Substitutions in a nanobody designed against LolA

The target, the bacterial cell envelope biogenesis protein LolA: MKHLYILLLSFSLSFASFDKIDSFDASFTQSVTDDKGKTLTYKGHISASKPQNALWSYKEPIQKDVFINSHQVIIVEPEIEQVIIRSIGSSLDFFNMIKNAKEIKKGTYEANFENKIFTITTSEEIIESISYIDEFENRVKIVFESQVQNKDINQEIFIPKYPLDFDIIRD

The starting nanobody: QVQLQESGGGLVQAGGSLRLSCAASGSTALGYPRTWYRQAPGKQREWVATMKRSGKPKYASSVEGRFTLSRDNAKNTVYLQMNSLKPEDTAVYYCNLRGQFFGYWGQGTQVTVSS

Predicted complex (target, then binder):
């Protein structure tokens, strides 16, 4: 009779709300496919922390850091000694994009952000991929790996640092 | 829609010259830097040269003095003149149109430098 007390299966189905993600840290693989079907793959790491800080660090094939905050995107390209500073309008404002996402079927979300449609896929509580069409009409898909949500992130990583003699381009 | 077309690759003897072209089309091609990368078999793609938006060129140290960038704005084309070629310059050469995050890559053109 006491062996039947195993009924208390408390499955905590953890439904990750996008609103409950305060930080995001992951490796990524990004596929960019042009209109001729040719695909090139980029690899890097994202760190993002509320309210609106993100750092996309690309390692291959291009080494660059993309800093995103509430009012601008800063792209640091050390190989060519170049910095691009652009007013906010970024398609990769991570938290704002996921906040506006609406489920269109199980595990698939769409967000309309700055006149672009983003598709977000999830597996349980994990953000699996983000996809969209870029300014060159490439099909972009970003697949996340080794993801950690809500870990403390050193906020100093979001401060762009580069030598003063870099070529600065303001768009 | 943007398109990039590389051309001018081929087989050349060491000490020879080749001129690569990167022609861009489409309404979004203007105003983005044009960059050359190369990739040898079994190696990572490496930066070679950039025609910055300002028109100022920058070169990797391994090619400086041998390679020269120029551009023809009427044809929206950037040229890479490669002189004094070495077997170490053997690679697929890719043109990249730098965008906000990712840019656009051409299909590549093979350069083979025989000894």
């Amino acid at each position: 009779m006491k062996h039947l007390y195993i009924l208390l299966l408390s499955f905590s189905l953890s439904f990750a709300s996008f609103d409950k993600i305060d930080s995001f840290d992951a490796s990524f693989t990004q596929s960019v496919t042009d209109d001729k079907g040719k695909t090139l793959t980029y690899k890097g790491h994202i760190s993002a922390s509320k309210p609106q800080n993100a750092l996309w660090s690309y390692k291959e094939p291009i080494q660059k850091d993309v800093f995103i905050n509430s009012h601008q995107v800063i792209i640091v390209e050390p190989e060519i000694e170049q910095v691009i500073i652009r007013s906010i309008g970024s398609s990769l404002d991570f938290f704002n994009m996921i906040k506006n996402a609406k489920e269109i079927k199980k595990g698939t979300y769409e967000a309309n952000f700055e006149n672009k449609i983003f598709t977000i896929t999830t597996s349980e509580e994990i953000i699996e991929s983000i996809s969209y069409i870029d300014e060159f009409e490439n099909r972009v898909k970003i697949v996340f790996e080794s993801q950690v949500q809500n870990k403390d992130i050193n906020q100093e990583i979001f401060i762009p640092k580069y030598p003063l003699d870099f070529d600065i381009i303001r768009d | 829609q943007v398109q990039l077309q590389e051309s001018g690759g081929g087989l050349v003897q060491a000490g020879g010259s080749l001129r690569l072209s990167c022609a861009a089309s489409g309404s979004t091609a203007l105003g983005y830097p044009r960059t050359w990368y190369r990739q040898a078999p079994g190696k990572q793609r490496e930066w070679v040269a950039t025609m910055k938006r300002s028109g100022k060129p920058k070169y990797a140290s391994s090619v400086e003095g041998r390679f020269t960038l120029s551009r023809d704005n009427a044809k929206n084309t950037v040229y890479l003149q490669m002189n004094s070629l070495k077997p170490e310059d053997t690679a697929v050469y890719y043109c990249n149109l730098r965008g906000q995050f990712f840019g656009y890559w051409g299909q590549g053109t093979q350069v083979t430098v025989s000894s």

The site combines hydrophobic LolA side chains, including Leu40, Tyr42, Tyr58, Ile62 and Phe136, with an acidic stretch where Glu77, Glu79 and Glu81 surround Ile80. The nanobody meets it with both its CDR loops and its framework. Residues are numbered sequentially along each chain, not by an antibody scheme. Every structure and binding effect described here is computed, not measured.

Each step makes one or more substitutions in the parent sequence, the best design up to that point.

What does T50M/Q100F do to the starting nanobody?

Prediction: It is expected to bind about as well as before, so the parent sequence stays. In CDR2, Met50 rests against LolA Ile80 just as threonine does. In CDR3, Phe100 gives up glutamine's hydrogen bond to LolA Arg86 and contact with Ile75, but lies against the target's Val73 and Arg86 and forms a backbone hydrogen bond to Glu135. Gains and losses may cancel.

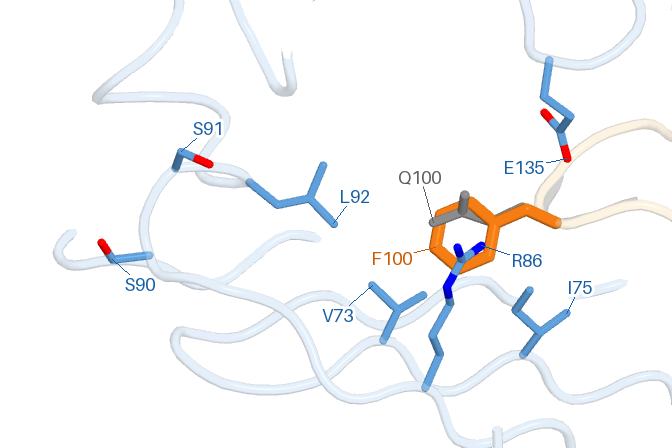
Q100F near LolA Val73, Ile75, Arg86 and Glu135, with the old side chain in gray, the new one in orange and target residues in blue. Dashes in these pictures mark polar contacts in a single prediction; some don't hold up in repeat predictions, and the text doesn't count them.

How does T35L/F101G fare?

Prediction: This design is predicted to bind far better and becomes the parent sequence. Leu35 in CDR1 reaches LolA Ile80, whereas threonine has no lasting contact. Gly101 in CDR3 loses the ring that lies against LolA Val66 and Ile68 but keeps the backbone hydrogen bond to the target's Lys64. The nanobody shifts, bringing its Pro33 onto LolA Ile80 and its Tyr37 into a hydrogen bond with LolA Glu79. Fuller hydrophobic cover for Ile80 and a less bulky CDR3 could both help, and neither substitution can be credited alone.

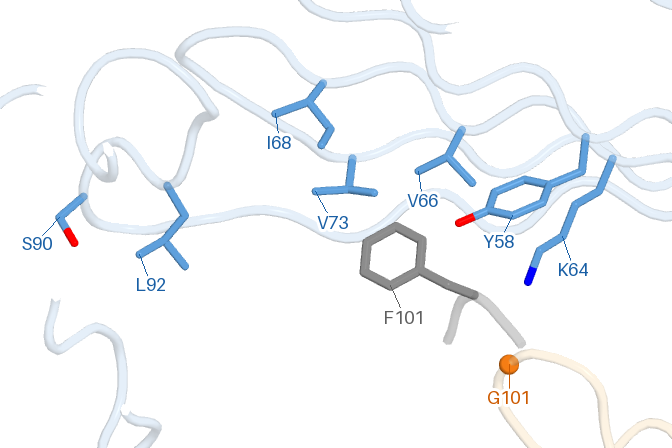
F101G beside LolA Lys64, Val66 and Ile68.

What happens with two aspartates, T50D/G101D?

Prediction: The pair is predicted to bind far worse and is dropped. In the parent sequence, Thr50 touches LolA Ile80 and hydrogen bonds to the backbone of LolA Glu79, while Gly101 bonds to LolA Lys64. The variant cannot be placed reliably on the target, so its contacts are unknown. Repulsion between Asp50 and the acidic stretch is plausible, though Asp101 may also contribute.

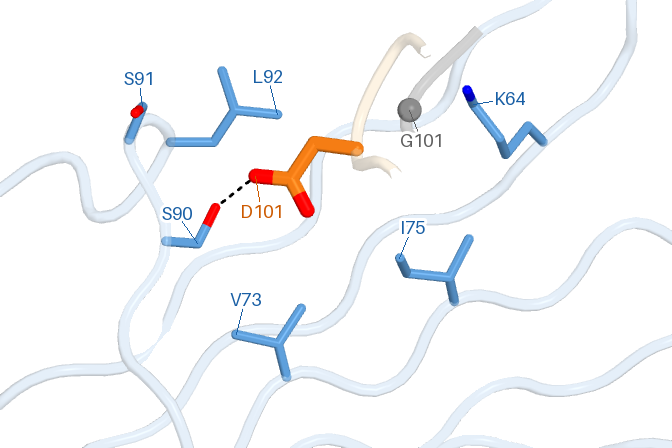
G101D with LolA Lys64, Val73 and Ile75.

What is the effect of T28I in CDR1?

Prediction: The nanobody is predicted to bind better, and Ile28 joins the parent sequence. Neither threonine nor isoleucine keeps up any contact with LolA here, so the contacts do not explain the gain.

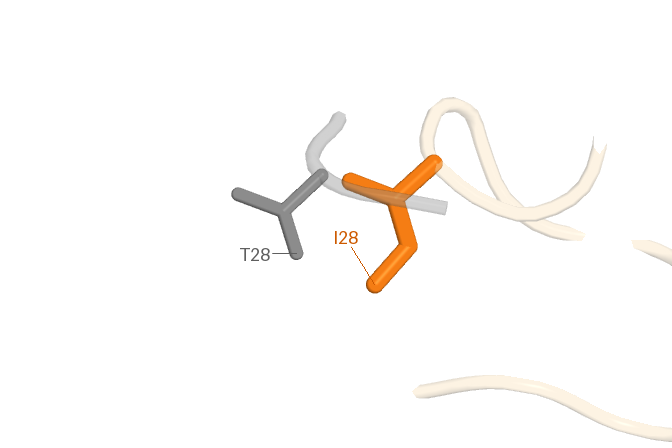
T28I, with no LolA residue near enough to draw.

How does A29Y/G103L compare with this new parent sequence?

Prediction: It is predicted to bind worse and is not kept. Position 29 in CDR1 stays off the target with either side chain. In CDR3, Gly103 has no regular partner, and Leu103 only grazes LolA Tyr42 and Ile62. Its neighbors in the loop lose contacts: Arg98 with LolA Ile62, Gly101 with LolA Lys64, and Phe102 with LolA Gln30. That suggests a disturbed CDR3, although this step does not separate the two substitutions.

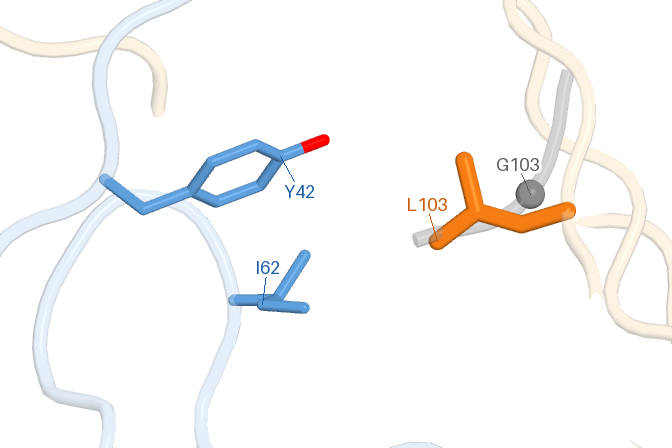
G103L next to LolA Tyr42 and Ile62.

And if the same leucine comes as part of Q100G/G103L?

Prediction: This combination is predicted to bind far worse, leaving the parent sequence unchanged. It removes the Gln100 side chain, which now lies against LolA Phe136, and adds bulk at position 103. No dependable arrangement of the complex emerges, so the loss cannot be traced to particular contacts.

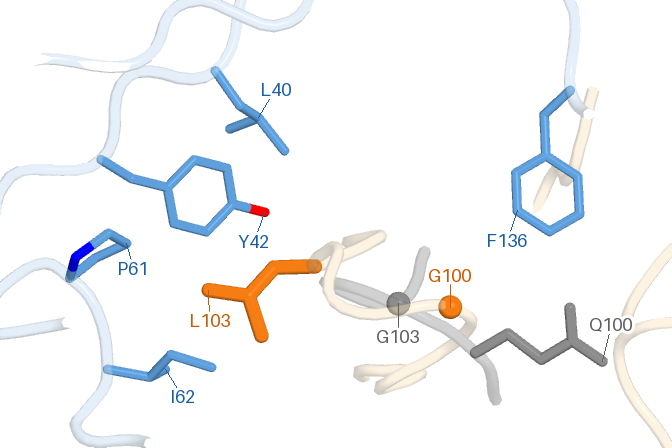
Q100G/G103L with LolA Leu40, Tyr42, Ile62 and Phe136.

What does G103L do by itself?

Prediction: Alone, it is predicted to bind far worse and is set aside. Leu103 settles against LolA Tyr42 and Ile62, but Gly101 loses its hydrogen bond to LolA Lys64, and Phe102 leaves the target's Gln30 and Tyr42. Leucine probably crowds its neighbors or prevents a backbone shape that glycine allows. Either would fit the poorer predictions for all three designs carrying it, and shows how a new contact can cost more than it brings.

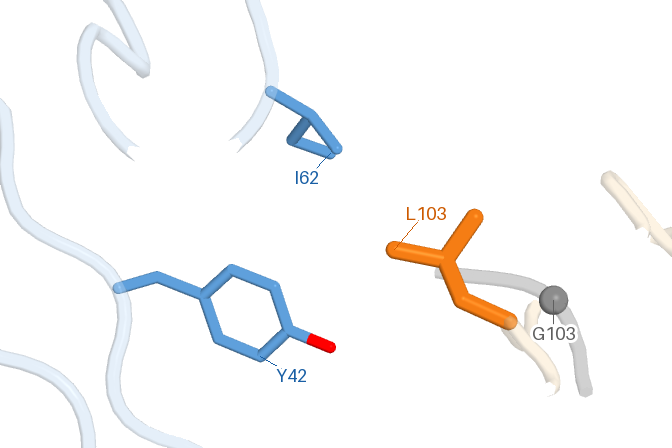
G103L as a single substitution, beside LolA Tyr42 and Ile62.

What follows from F102S, one position earlier in CDR3?

Prediction: The serine variant is predicted to bind far worse, so Phe102 stays. Its ring sits among LolA Gln30, Tyr42, Tyr58, Ile62 and Lys64. Serine touches the target's Val32 and Tyr42 and hydrogen bonds to Asp134, while the nanobody moves and loses framework contacts with LolA Pro61 and Glu79. A small polar group seems unable to replace a ring in this largely nonpolar pocket.

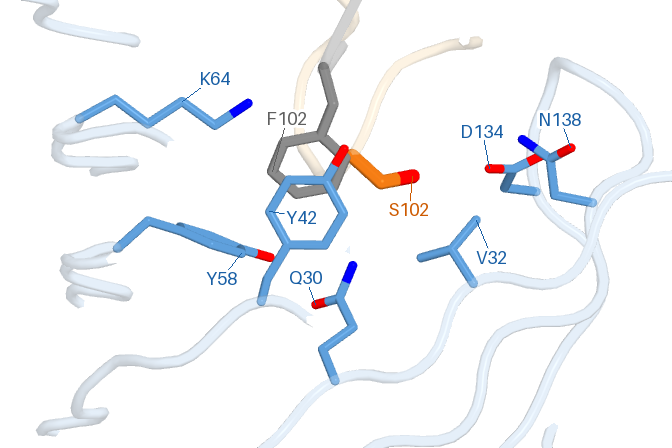
F102S among LolA Gln30, Val32, Tyr42, Tyr58 and Asp134.

How does the interface respond to R98Y?

Prediction: The design is predicted to bind far worse and is discarded. Arg98 in CDR3 forms salt bridges with LolA Glu77 and Glu79 and lies against the target's Ile62 and Ile80. Tyrosine touches LolA Ile84 instead, and the repositioned nanobody loses the hydrogen bond from its Tyr37 to LolA Glu79. The positive charge likely anchors the loop to the acidic stretch.

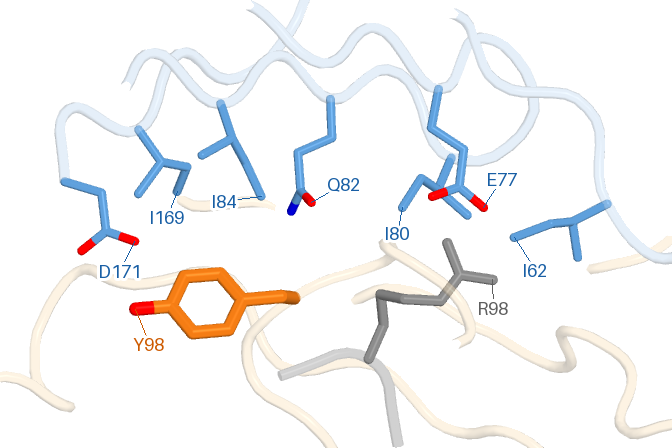
R98Y with LolA Ile62, Glu77, Ile80 and Ile84.

What about a tyrosine in CDR2, K52Y?

Prediction: This too is predicted to bind far worse and is not carried forward. Lys52 runs along LolA Ile80 and makes a salt bridge with LolA Glu81. Tyr52 hydrogen bonds to the target's Ile80 backbone and meets its Gln82 and Asp167, but the nanobody shifts, parting Pro33 from LolA Ile80 and Tyr37 from LolA Glu79. Both the missing charge and the bulky ring may matter.

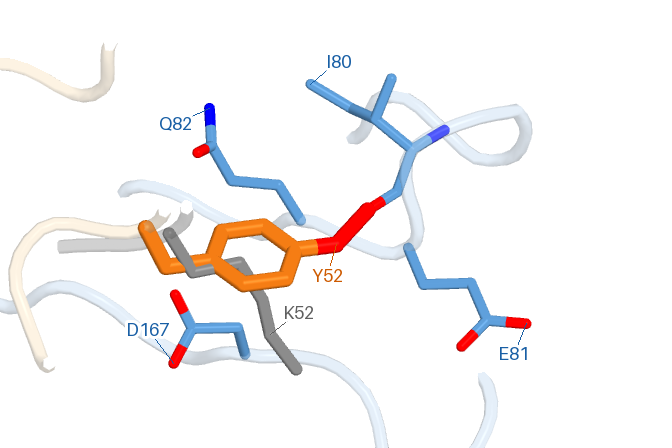
K52Y near LolA Ile80, Glu81, Gln82 and Asp167, with the old binder overlaid on the new pose.

Where does K58R/R98S lead?

Prediction: The result is predicted to bind far worse, and neither substitution is kept. In CDR2, Arg58 preserves lysine's salt bridge with LolA Glu81. Ser98 offers only a hydrogen bond to LolA Glu77, in place of salt bridges to Glu77 and Glu79, and the nanobody changes position. Losing Arg98 is the likelier cause, given R98Y, but K58R is not tested alone.

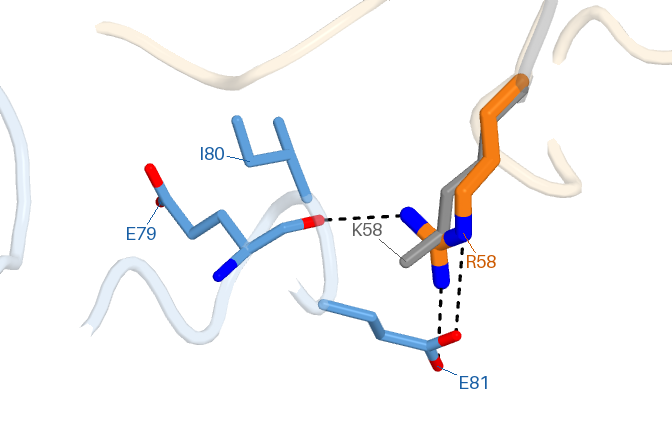
K58R near LolA Glu79, Ile80 and Glu81, with the old binder overlaid on the new pose.

What does K58G change?

Prediction: With glycine, the nanobody is predicted to bind worse, so Lys58 remains. Lysine pairs with LolA Glu81 and hydrogen bonds to the backbone of LolA Pro78, while glycine holds no contact. These polar links appear useful, though the penalty is smaller than for replacing Arg98.

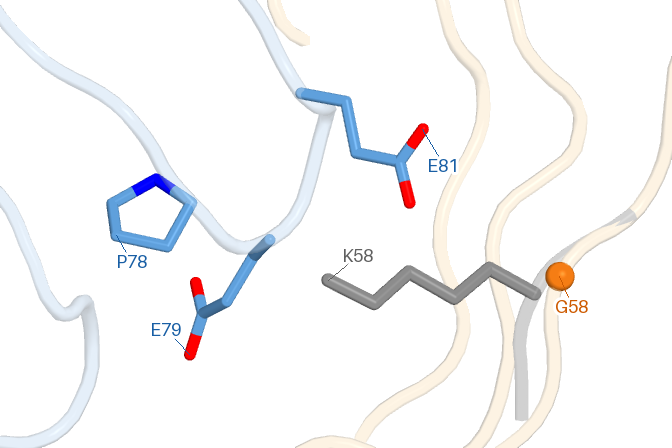
K58G beside LolA Pro78, Glu79 and Glu81.

How does P33V/T50D turn out?

Prediction: It is predicted to bind far worse and is dropped. Pro33 and Thr50 both touch LolA Ile80 in the parent sequence, and Thr50 bonds to the target's Glu79 backbone. The variant's placement is too uncertain to read. Both designs with Asp50 share this result, which fits charge repulsion, but each carries another substitution, and losing proline could loosen CDR1.

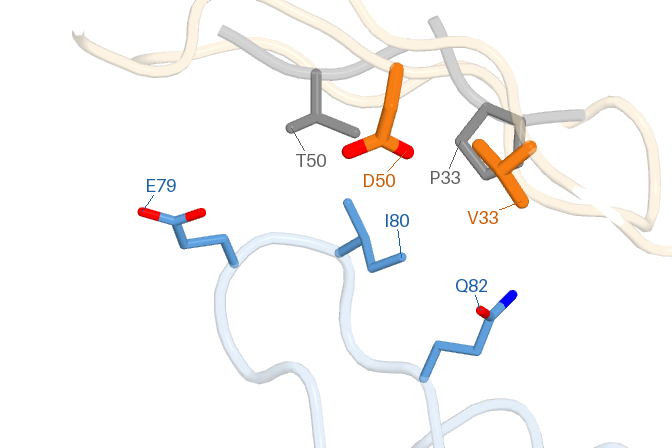
P33V/T50D with LolA Glu79, Ile80 and Gln82.

What difference does the added hydroxyl of F102Y make?

Prediction: The tyrosine version is predicted to bind worse and is not adopted. Phenylalanine's contacts with LolA Gln30, Tyr42, Tyr58, Ile62 and Lys64 disappear, and tyrosine finds no stable replacement. The pocket may lack room or a hydrogen bonding partner for the hydroxyl.

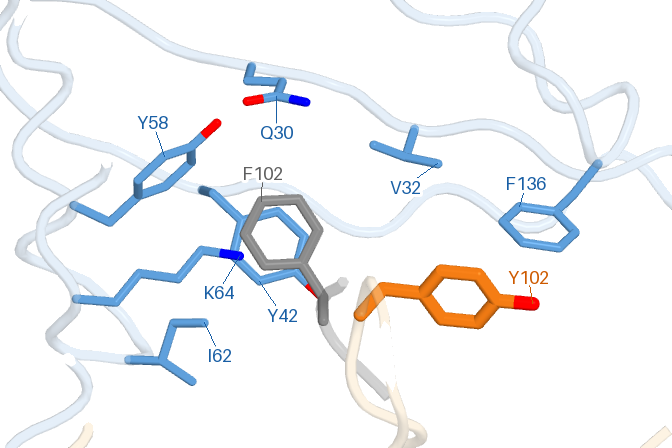
F102Y among LolA Gln30, Tyr42, Tyr58, Ile62 and Lys64.

And arginine at that position, F102R?

Prediction: This variant is predicted to bind far worse, and the parent sequence stands. Arg102 touches LolA Phe136 instead of the pocket that phenylalanine fills. Burying a positive charge among nonpolar groups, near the target's Lys64, is probably unfavorable.

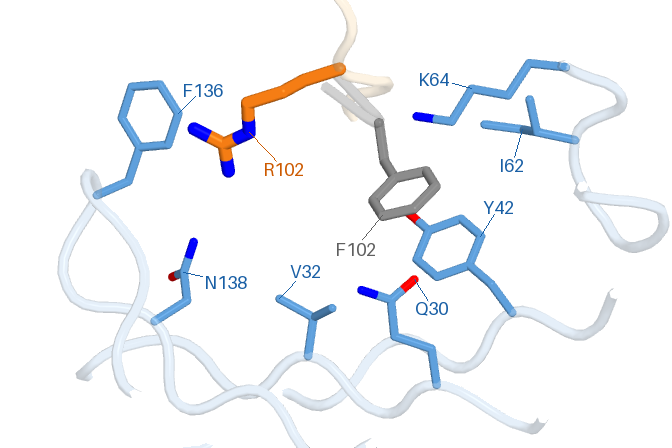
F102R with LolA Tyr42, Ile62, Lys64 and Phe136.

What comes of K52H in CDR2?

Prediction: The design is predicted to bind worse, so Lys52 is retained. Histidine hydrogen bonds to LolA Gln82 in a shifted complex, giving up lysine's contact with LolA Ile80 and salt bridge with Glu81. Histidine is mostly uncharged at neutral pH, so, as with tyrosine, a hydrogen bond seems not to make up for the charge pair.

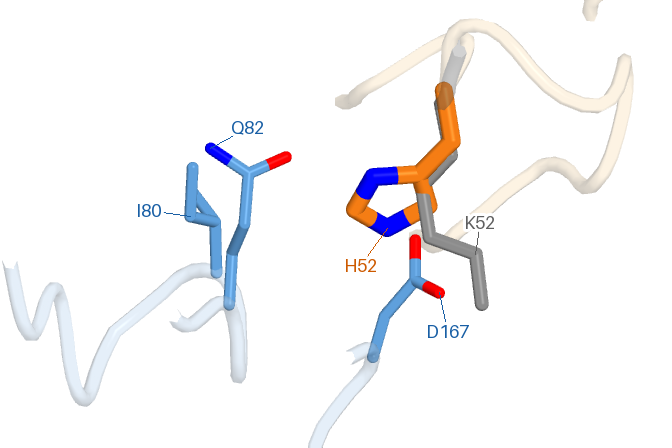
K52H near LolA Ile80, Gln82 and Asp167, with the old binder overlaid on the new pose.

What does G99M do in CDR3?

Prediction: It is predicted to bind better and becomes the parent sequence. Neither glycine nor methionine touches LolA consistently at this position, so the contacts leave the improvement unexplained.

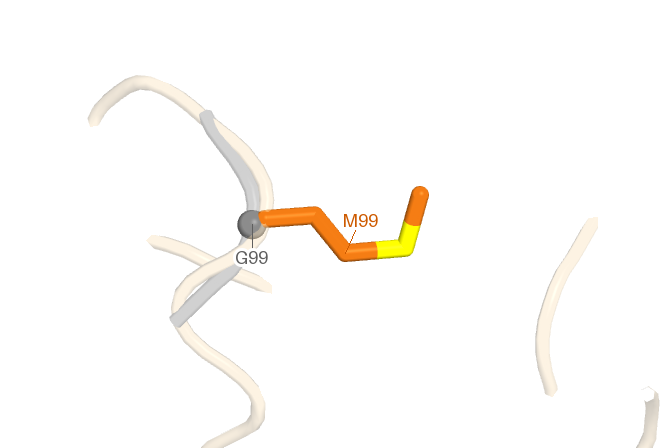
G99M, with no LolA residue close enough to show.

The best design overall carries T28I/T35L/G99M/F101G. It is predicted to bind far better than the starting nanobody, and its interface is modelled with confidence.

Its sequence: QVQLQESGGGLVQAGGSLRLSCAASGSIALGYPRLWYRQAPGKQREWVATMKRSGKPKYASSVEGRFTLSRDNAKNTVYLQMNSLKPEDTAVYYCNLRMQGFGYWGQGTQVTVSS

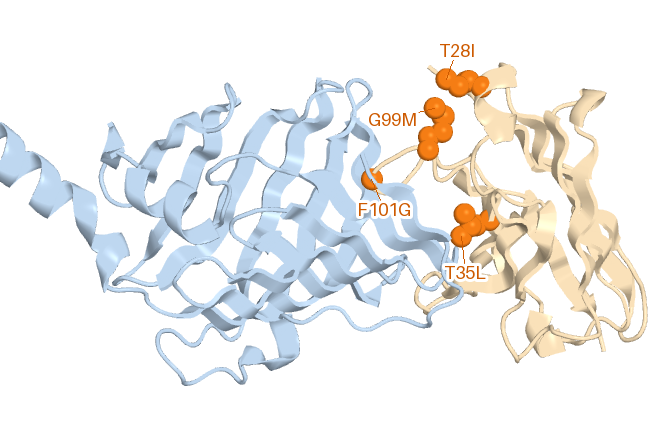
The whole final complex, with LolA in pale blue, the nanobody in pale orange and side chains that differ from the start as orange spheres.

What does LolA want from a binder?

The predictions favor positive side chains facing the acidic stretch: the binder's Arg98 against LolA Glu77 and Glu79, and its Lys52 and Lys58 against LolA Glu81. They also favor uncharged cover for LolA Ile80, supplied by the binder's Pro33, Leu35 and Thr50. For the pocket lined by LolA Tyr42, Tyr58 and Ile62, they prefer phenylalanine at binder position 102 over serine, arginine and even tyrosine, with a glycine on each side in the best design. The framework completes the modelled interface, with Tyr37 hydrogen bonding to LolA Glu79 and Trp105 to LolA Tyr42. The binder's Ile28 and Met99 are favored too, for reasons the contacts do not reveal.

The predictions argue against removing those positive charges, putting a polar group at binder position 102, or placing leucine at 103. They also disfavor aspartate at binder position 50, though that evidence comes only from paired substitutions.